# Mutating an antibody Fv against a bacterial HMA domain

The starting design is an antibody Fv that sits across the Cys-x-x-Cys motif of an HMA domain-containing protein from Pseudomonadota, and along the helix that follows it. All structures and outcomes here are computed, and none has been tested at the bench.

Target: MQTYKIDNMTCGHCAGAVQKAILSVDPQATIKVDLGNREVSVETVAGAGPIADALRAAGYESRAL

Starting design: VH: EVQLVQSGGGLVKPGGSLRLSCAASGITLSDYEMSWVRQAPGKGLEWVSVIGTDGSTFYADSVKGRFTISRDNSKNTLYLQMNSLRAEDTAVYYCARAIYDDDKGYWFDYWGQGTLVTVSS VL: DIQMTQSPSSLSASVGDRVTITCRASQSIGYWLNWYQQKPGKAPKLLIYAADNLQSGVPSRFSGSGSETEFTLTISSLHPDDFATYYCQQGGGGTYDTFGQGTKVEIK

This is the structural model for those sequences.
Amino acid sequence: MQTYKIDNMTCGHCAGAVQKAILSVDPQATIKVDLGNREVSVETVAGAGPIADALRAAGYESRAL
Amino acid sequence: EVQLVQSGGGLVKPGGSLRLSCAASGITLSDYEMSWVRQAPGKGLEWVSVIGTDGSTFYADSVKGRFTISRDNSKNTLYLQMNSLRAEDTAVYYCARAIYDDDKGYWFDYWGQGTLVTVSS
Amino acid sequence: DIQMTQSPSSLSASVGDRVTITCRASQSIGYWLNWYQQKPGKAPKLLIYAADNLQSGVPSRFSGSGSETEFTLTISSLHPDDFATYYCQQGGGGTYDTFGQGTKVEIK
């Protein structure tokens, strides 16, 4: 499971958009949101690169922790 | 008791503009995410727009660039500015309070009474 | 985008019947599925959030179940007051905005 920090994930709608972006890469991904820390944890067979690219395309820059 | 009281609907010609209002009591609007959801006559529900607690805004593709959601915290009122209106925008428009939880997602727990917007030549 | 499909589109039942309405998501949404009731000329009313959580003030004859892609709303014993249209709505997954097309419940 890889955790991403997403500094502009500041609201529930943002968290939903982030999850949609991740599921667009891997529909089977397991996602846990921590909105208070602006983090998302992802269990996926996809690489971190494709996940980060999808997040960026959705407007959510991320960094792997 | 939470109440959302709507106003501002009516008949407007294509290409026209209209502003909808949703006045809240029993809650402070800026503490919650607020949405607009519409229902065309005889049709189902379609989400339109949301404003987050941080002021961020999101729109359905069908209204992006034409509609603007906003709020006035001093009046505890939510707005939807609708420009370049089209016949397909004809609907009852509802404002709704949204609740978010990391584990349970997002739902609309209180709704306004609805305001009819008719876009017709 | 995630498609929400309800079945049936309509049904008729008698007072006292057990009624089940199904909602299917085109991809997994976990437990993030909500149910609303709407009577003619009225705003929608939240019944169930996050698959199986009963909203405050909603009668206990309403219940929800399911996860991932398949969800149900159950009315254990239909009341005359339950004549309405019921909508499911996915509550996450990018756009919280995807509603099912509705299920109209008519009382015989």
């Amino acid at each position: 499971m890889q955790t991403y920090k997403i500094d502009n994930m500041t609201c529930g709608h943002c968290a939903g958009a982030v999850q949609k972006a991740i599921l667009s890469v891997d529909p089977q991904a397991t996602i846990k949101v921590d909105l208070g820390n602006r983090e998302v944890s992802v269990e996926t067979v996809a690489g971190a690169g494709p996940i980060a690219d999808a997040l960026r395309a959705a407007g959510y820059e991320s960094r792997a922790l | 008791e939470v109440q959302l009281v709507q106003s501002g609907g009516g008949l407007v010609k294509p290409g026209g503009s209209l502003r909808l209002s949703c006045a809240a009591s029993g809650i402070t609007l800026s503490d919650y995410e607020m949405s607009w959801v519409r229902q065309a006559p005889g049709k189902g529900l379609e989400w339109v727009s949301v404003i987050g607690t941080d002021g961020s805004t999101f729109y359905a593709d069908s209204v992006k660039g034409r509609f603007t959601i906003s709020r006035d915290n001093s009046k505890n009122t939510l707005y939807l500015q609708m420009n370049s209106l089209r016949a397909e925008d004809t609907a009852v428009y509802y404002c709704a309070r949204a609740i978010y939880d990391d584990d349970k997602g997002y739902w609309f727990d209180y709704w306004g009474q609805g305001t009819l917007v008719t876009v017709s030549s | 985008d995630i498609q929400m499909t309800q079945s049936p589109s309509s049904l008729s039942a008698s007072v006292g019947d057990r009624v089940t309405i199904t909602c299917r998501a085109s991809q997994s949404i976990g437990y993030w599925l909500n149910w609303y009731q709407q009577k003619p000329g009225k705003a929608p009313k939240l019944l169930i959030y996050a698959a199986d959580n009963l909203q405050s003030g909603v009668p206990s004859r309403f219940s929800g179940s399911g996860s991932e892609t398949e969800f149900t709303l159950t009315i254990s014993s239909l009341h005359p007051d339950d004549f309405a249209t019921y909508y499911c709505q996915q509550g996450g997954g990018g756009t919280y905005d995807t509603f099912g097309q509705g299920t109209k419940v008519e009382i015989k």

HC and LC mark the antibody's heavy and light chains, each numbered sequentially rather than by an antibody scheme. Residues without a chain label belong to the target.

The heavy chain surrounds the motif. HC W47, HC V50 and HC F58 enclose H13, with HC F58 also covering C11 and C14. HC E33 hydrogen-bonds to the G12 backbone, and HC D54 to T10. CDR-H3 runs from the start of the helix to the strand at V33 and D34. Farther along the helix, LC W32 rests against Q19 and LC D1 forms a salt bridge with K20.

Each round mutates the best design so far, the parent, and is judged against it.

## Round 1: HC Y100A

HC Y100, in CDR-H3, lies against G12, A15 and L35. With alanine in its place, predicted binding suffers badly.

The variant cannot be placed on the target with confidence. Glycine and alanine leave a low patch on the helix, and the ring probably fills the space between that patch and L35, which a methyl group cannot do. The tyrosine stays.

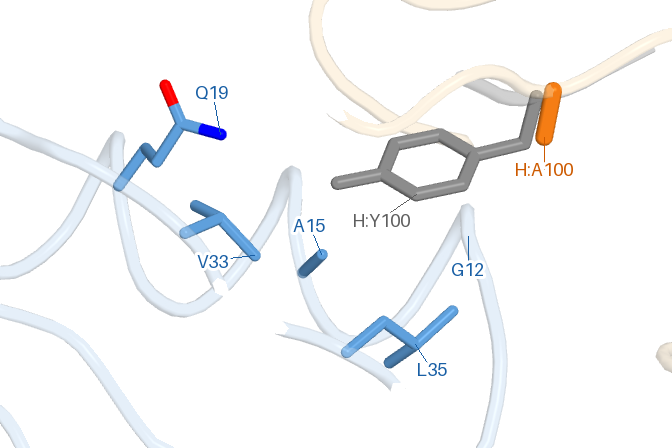
HC Y100A laid onto the parent's pose near G12, A15 and L35, with the old side chain gray, the new one orange and target residues blue. Dashes in these pictures mark polar contacts in a single prediction; the description keeps to bonds found in a majority of the models.

## Round 2: HC S56R

HC S56, in CDR-H2, only grazes C11 and C14. In silico, the arginine variant's affinity improves over the parent's.

HC R56 hydrogen-bonds to the backbone of N8, in the loop leading into the motif. The gain likely comes from reach, since arginine can offer a donor to a carbonyl too distant for serine. This variant becomes the parent.

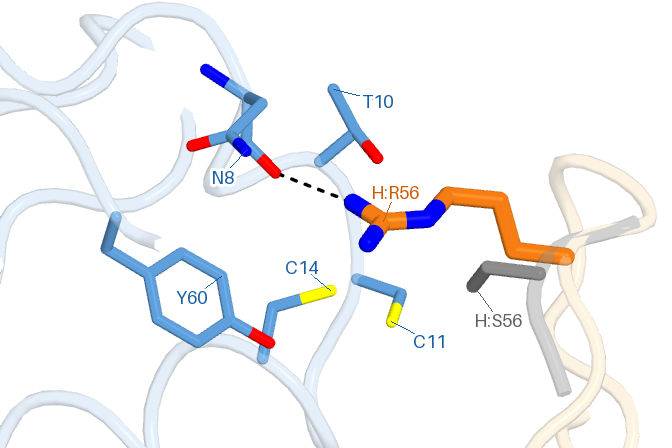
HC S56R with N8, T10, C11, C14 and Y60.

## Round 3: HC D102I

HC D102, in CDR-H3, touches V33 and hydrogen-bonds to the L35 backbone, while sitting close to the like charge of D34. According to the structural model, isoleucine here greatly decreases binding.

No reliable pose emerges. Isoleucine removes the apparent repulsion, but its side chain cannot hydrogen-bond, which suggests that the link to L35 is worth more than the charge costs. The mutation is dropped.

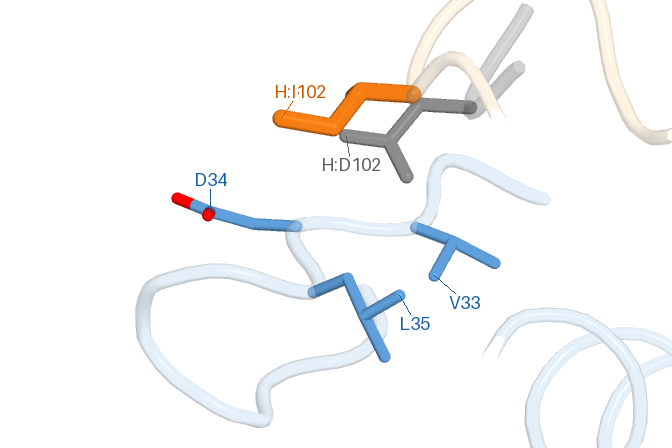
HC D102I beside V33, D34 and L35.

## Round 4: LC S28N

LC S28, in CDR-L1, brushes L23 and P27 at the far end of the helix. The call for asparagine is that predicted binding is about flat.

LC N28 makes no lasting contact with the target. The position seems peripheral enough that swapping small polar residues matters little, and the parent keeps its serine.

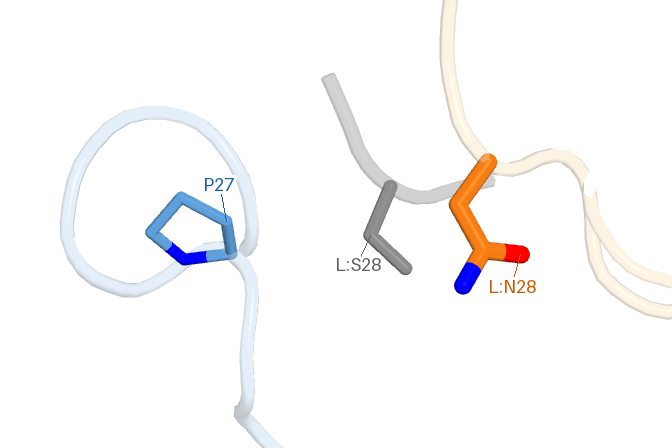
LC S28N near P27.

## Round 5: LC I29M

Next door, LC I29 has no consistent contact with the target in this parent. The methionine variant is predicted to bind about as tightly.

LC M29 just reaches L23, probably too lightly to bury much hydrophobic surface. It is not carried forward.

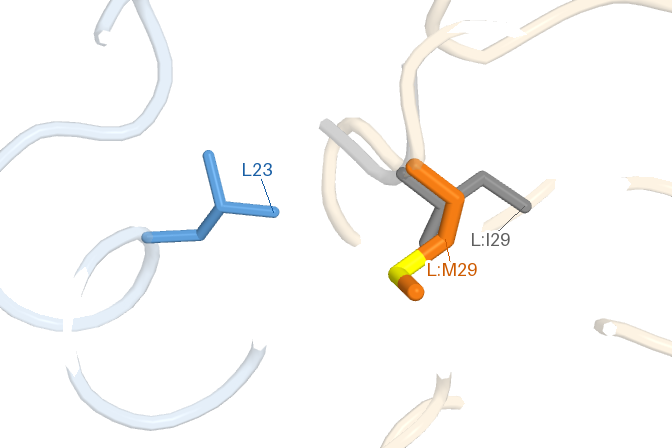
LC I29M near L23.

## Round 6: HC D102R

This mutation reverses the charge of HC D102, which contacts V33 and the L35 backbone beside D34. The variant's computed affinity comes out far behind the parent's.

A salt bridge to D34 looks plausible on paper, yet the model settles on no convincing complex. Arginine is much longer than aspartate and donates hydrogen bonds rather than accepting them, so it probably cannot take over the link to L35. The parent is unchanged.

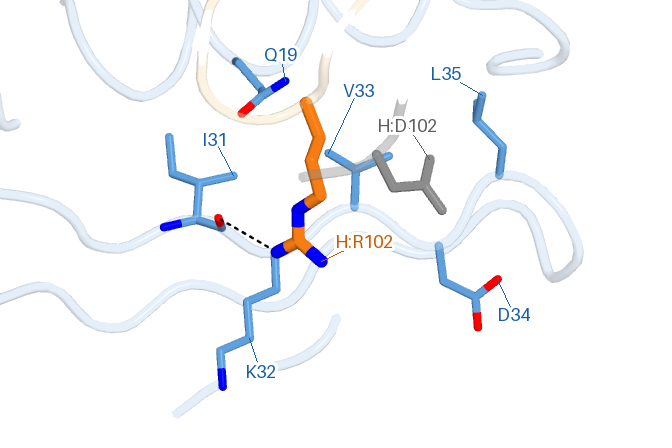
HC D102R with Q19, K32, V33, D34 and L35.

## Round 7: HC Y106R

HC Y106, in CDR-H3, rests on G12. On changing it to arginine, predicted binding suffers.

HC R106 touches G12 and H13 and hydrogen-bonds to both, reaching G12 through its backbone. LC D97 also gains a hydrogen bond to H13. These added contacts do not explain the decline. Perhaps a flat, rigid ring suits the glycine surface better than a flexible charged chain that must shed water. The tyrosine is retained.

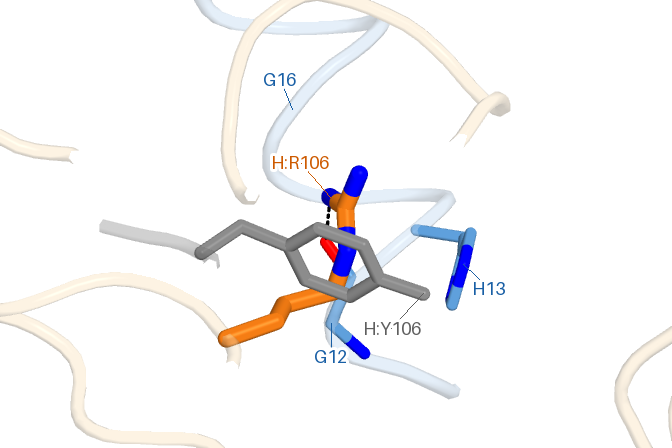
HC Y106R with G12, H13 and G16.

## Round 8: HC D103N

HC D103, in CDR-H3, forms a salt bridge with K32 on the strand. In silico, the asparagine variant's affinity is on par with the parent's.

The bridge disappears, and HC N103 finds no stable partner on the target. The pair may contribute little because water competes for both charges. With nothing gained, the aspartate remains.

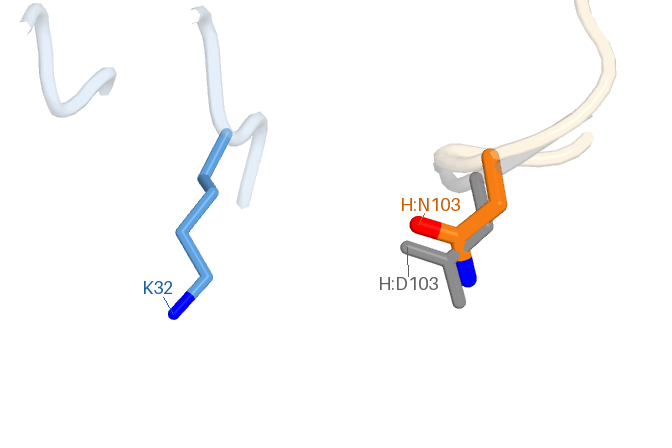
HC D103N near K32.

## Round 9: HC F108L

HC F108, at the base of CDR-H3, makes no sustained contact with the target. According to the structural model, leucine here greatly increases binding.

HC L108 does not engage the target either, but hydrogen bonds appear elsewhere: HC R56 to T10, LC Q27 to the K20 backbone, and the LC I29 backbone to Q19. This position usually lies between the two variable domains, so a smaller side chain may let the chains settle differently against the helix. This variant is the new parent, carrying HC S56R and HC F108L.

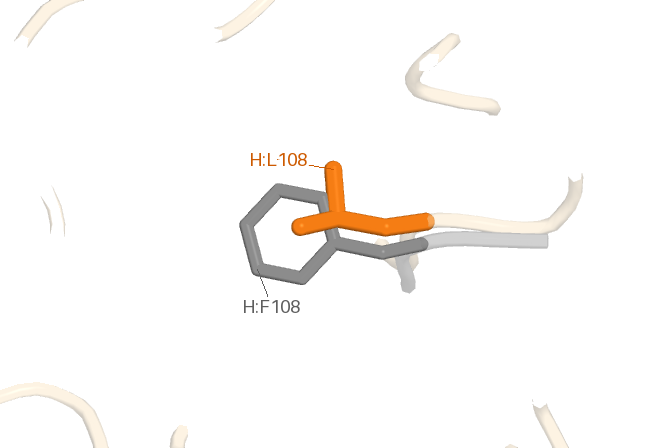
HC F108L, with no target residue close enough to be drawn.

## Round 10: LC G93N

LC G93, in CDR-L3, makes a main-chain hydrogen bond with the backbone of H13. For asparagine, the call is that predicted binding is sharply down.

LC N93 loses that bond and only skims G16 and K20. HC R56 also lets go of T10, HC Y106 of H13, and LC I2 of K20. Glycine probably allows a close approach or a backbone conformation that a side chain disturbs, with effects across both chains. The glycine stays.

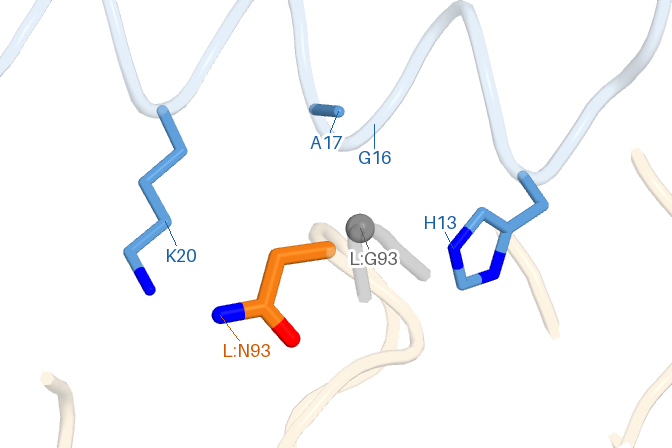
LC G93N with H13, G16, A17 and K20.

## Round 11: HC D102T

HC D102 still touches V33 and bonds to the L35 backbone next to D34. With threonine there, the Fv is predicted to be a far looser binder than the parent.

Its position on the target is again uncertain. Being small and polar is apparently not enough, and a hydroxyl on a branched side chain may lack the carboxylate's reach and geometry. The mutation is set aside.

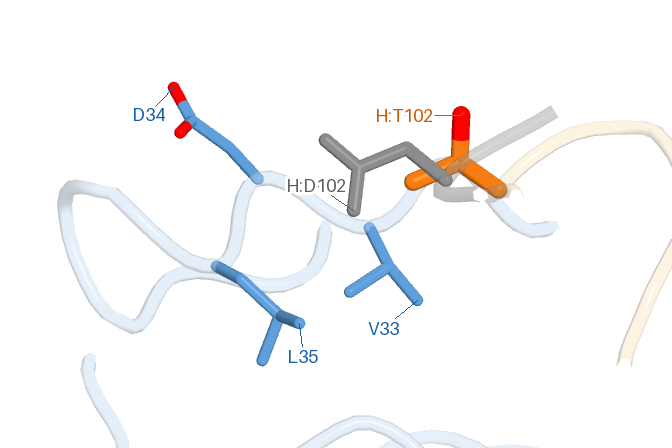
HC D102T beside V33, D34 and L35.

## Round 12: LC W32L

LC W32, in CDR-L1, covers A15, G16 and Q19 on the helix. The leucine variant's modelled affinity comes out behind the parent's.

LC L32 touches Q19 and K20 but leaves A15 and G16. The LC I29 backbone loses its bond to Q19, and LC Q90 trades packing against K20 for a hydrogen bond to it. The broad indole likely covers this shallow stretch of helix better than leucine can, and the parent keeps it.

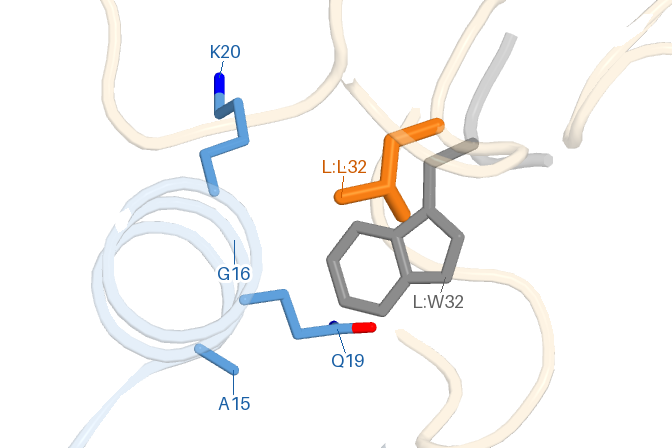
LC W32L with A15, G16, Q19 and K20.

## Round 13: LC I29W

In the current parent, LC I29 lies against K20 and its backbone hydrogen-bonds to Q19. With tryptophan, predicted binding suffers.

LC W29 still touches K20, but the bond to Q19 goes. So do the hydrogen bonds from LC Q27 to K20 and LC E68 to Q28, along with LC Q90's contact with K20. Methionine was tolerated in an earlier parent, so the trouble may be a bulky ring displacing CDR-L1. Isoleucine is retained.

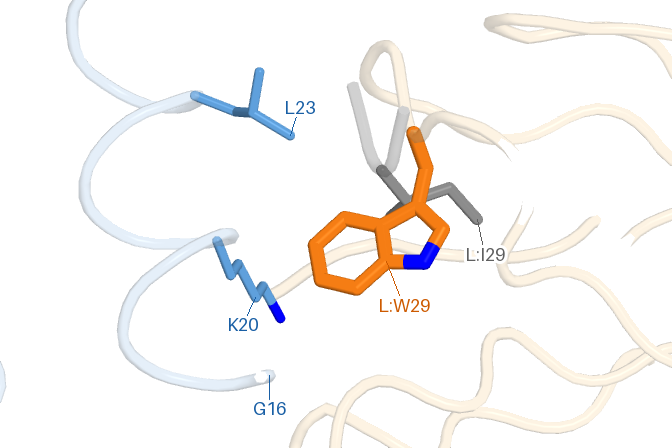
LC I29W with G16, K20 and L23.

## Round 14: HC D102H

Here histidine replaces HC D102, the residue contacting V33 and the L35 backbone near D34. In silico, affinity declines steeply relative to the parent.

The model gives no trustworthy pose. Isoleucine, arginine, threonine and histidine all remove the like-charge pairing, and all fare badly. The simplest reading is that this spot needs a compact carboxylate aimed at the backbone, though aspartate may also help shape CDR-H3. It stays.

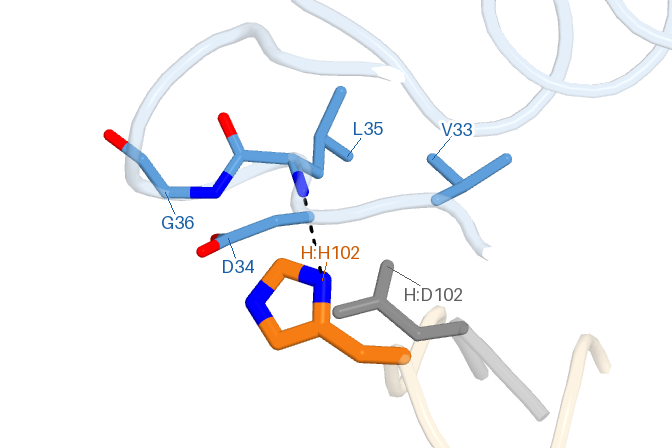
HC D102H beside V33, D34, L35 and G36.

## Round 15: HC D54G

HC D54, in CDR-H2, sits against T10 and hydrogen-bonds to it. According to the structural model, glycine here greatly decreases binding.

HC G54 has no persistent contact with the target. HC R56 gives up T10 and now touches C14, while LC I29 loses both Q19 and K20. The aspartate probably anchors CDR-H2 on T10, and glycine may also loosen the loop. The parent stands.

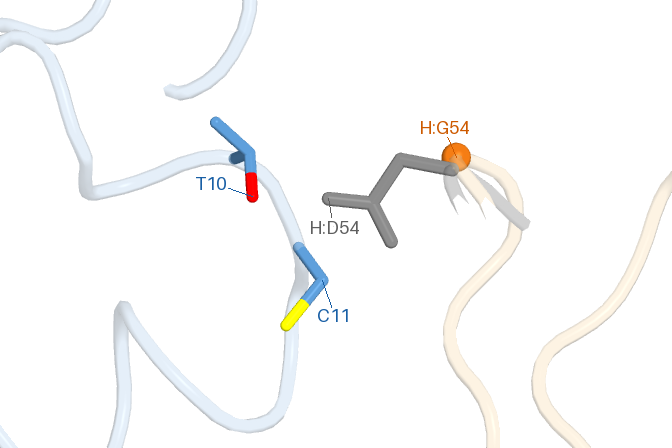
HC D54G with T10 and C11.

## Round 16: LC A51I

LC A51, in CDR-L2, has no regular contact with the target. For isoleucine, the call is that predicted binding is up.

LC I51 also stays clear of the target, while the salt bridge between HC D103 and K32 reappears. Removing that bridge made little difference in round 8, so it is a doubtful explanation. The larger side chain may instead brace neighboring loops. This mutation is kept.

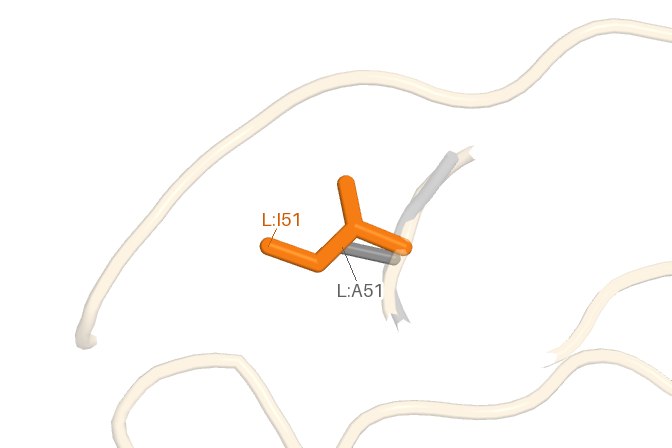
LC A51I, with no target residue near enough to be drawn.

## The resulting design

The best design combines HC S56R, HC F108L and LC A51I. It is predicted to bind far better than the starting Fv, and its interface is modelled with confidence.

Final design: VH: EVQLVQSGGGLVKPGGSLRLSCAASGITLSDYEMSWVRQAPGKGLEWVSVIGTDGRTFYADSVKGRFTISRDNSKNTLYLQMNSLRAEDTAVYYCARAIYDDDKGYWLDYWGQGTLVTVSS VL: DIQMTQSPSSLSASVGDRVTITCRASQSIGYWLNWYQQKPGKAPKLLIYAIDNLQSGVPSRFSGSGSETEFTLTISSLHPDDFATYYCQQGGGGTYDTFGQGTKVEIK

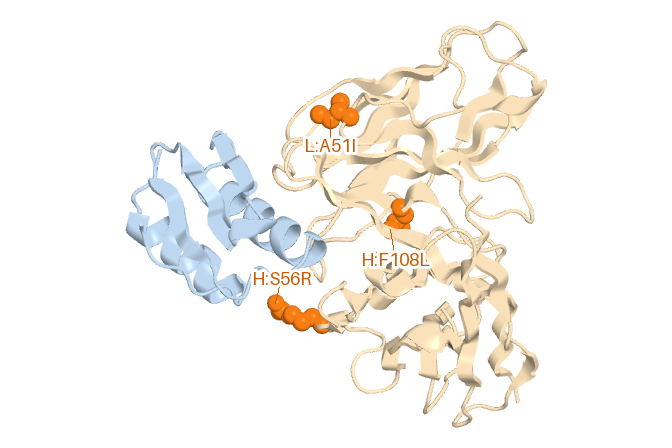
The whole final complex, with the target pale blue, the binder pale orange and the side chains that differ from the start as orange spheres.

## What this target wants from a binder

The predictions favor broad aromatic side chains over the small helix residues G12, A15 and G16, as supplied by HC Y100, HC Y106 and LC W32. They also favor well-placed polar groups on either side: aspartate at HC 54 for T10, aspartate at HC 102 for the L35 backbone, and a long donor such as arginine at HC 56 for the N8 backbone. Glycine at LC 93 appears to let CDR-L3 meet H13 backbone to backbone. HC E33, HC W47, HC V50 and HC F58 surround the motif in both the starting and final models, but their contributions are untested.

Away from the target, the predictions favor leucine at HC 108 and isoleucine at LC 51, probably through how they seat the loops. Asparagine at LC 28 or HC 103 makes little difference, and LC 29 seems to prefer a medium-sized aliphatic residue to a large ring.

The modelled results argue against shrinking the aromatics, trading one for a charged side chain to gain hydrogen bonds, adding a side chain at LC 93 or stripping the one at HC 54. They argue most consistently against replacing HC D102 simply because it sits beside another negative charge.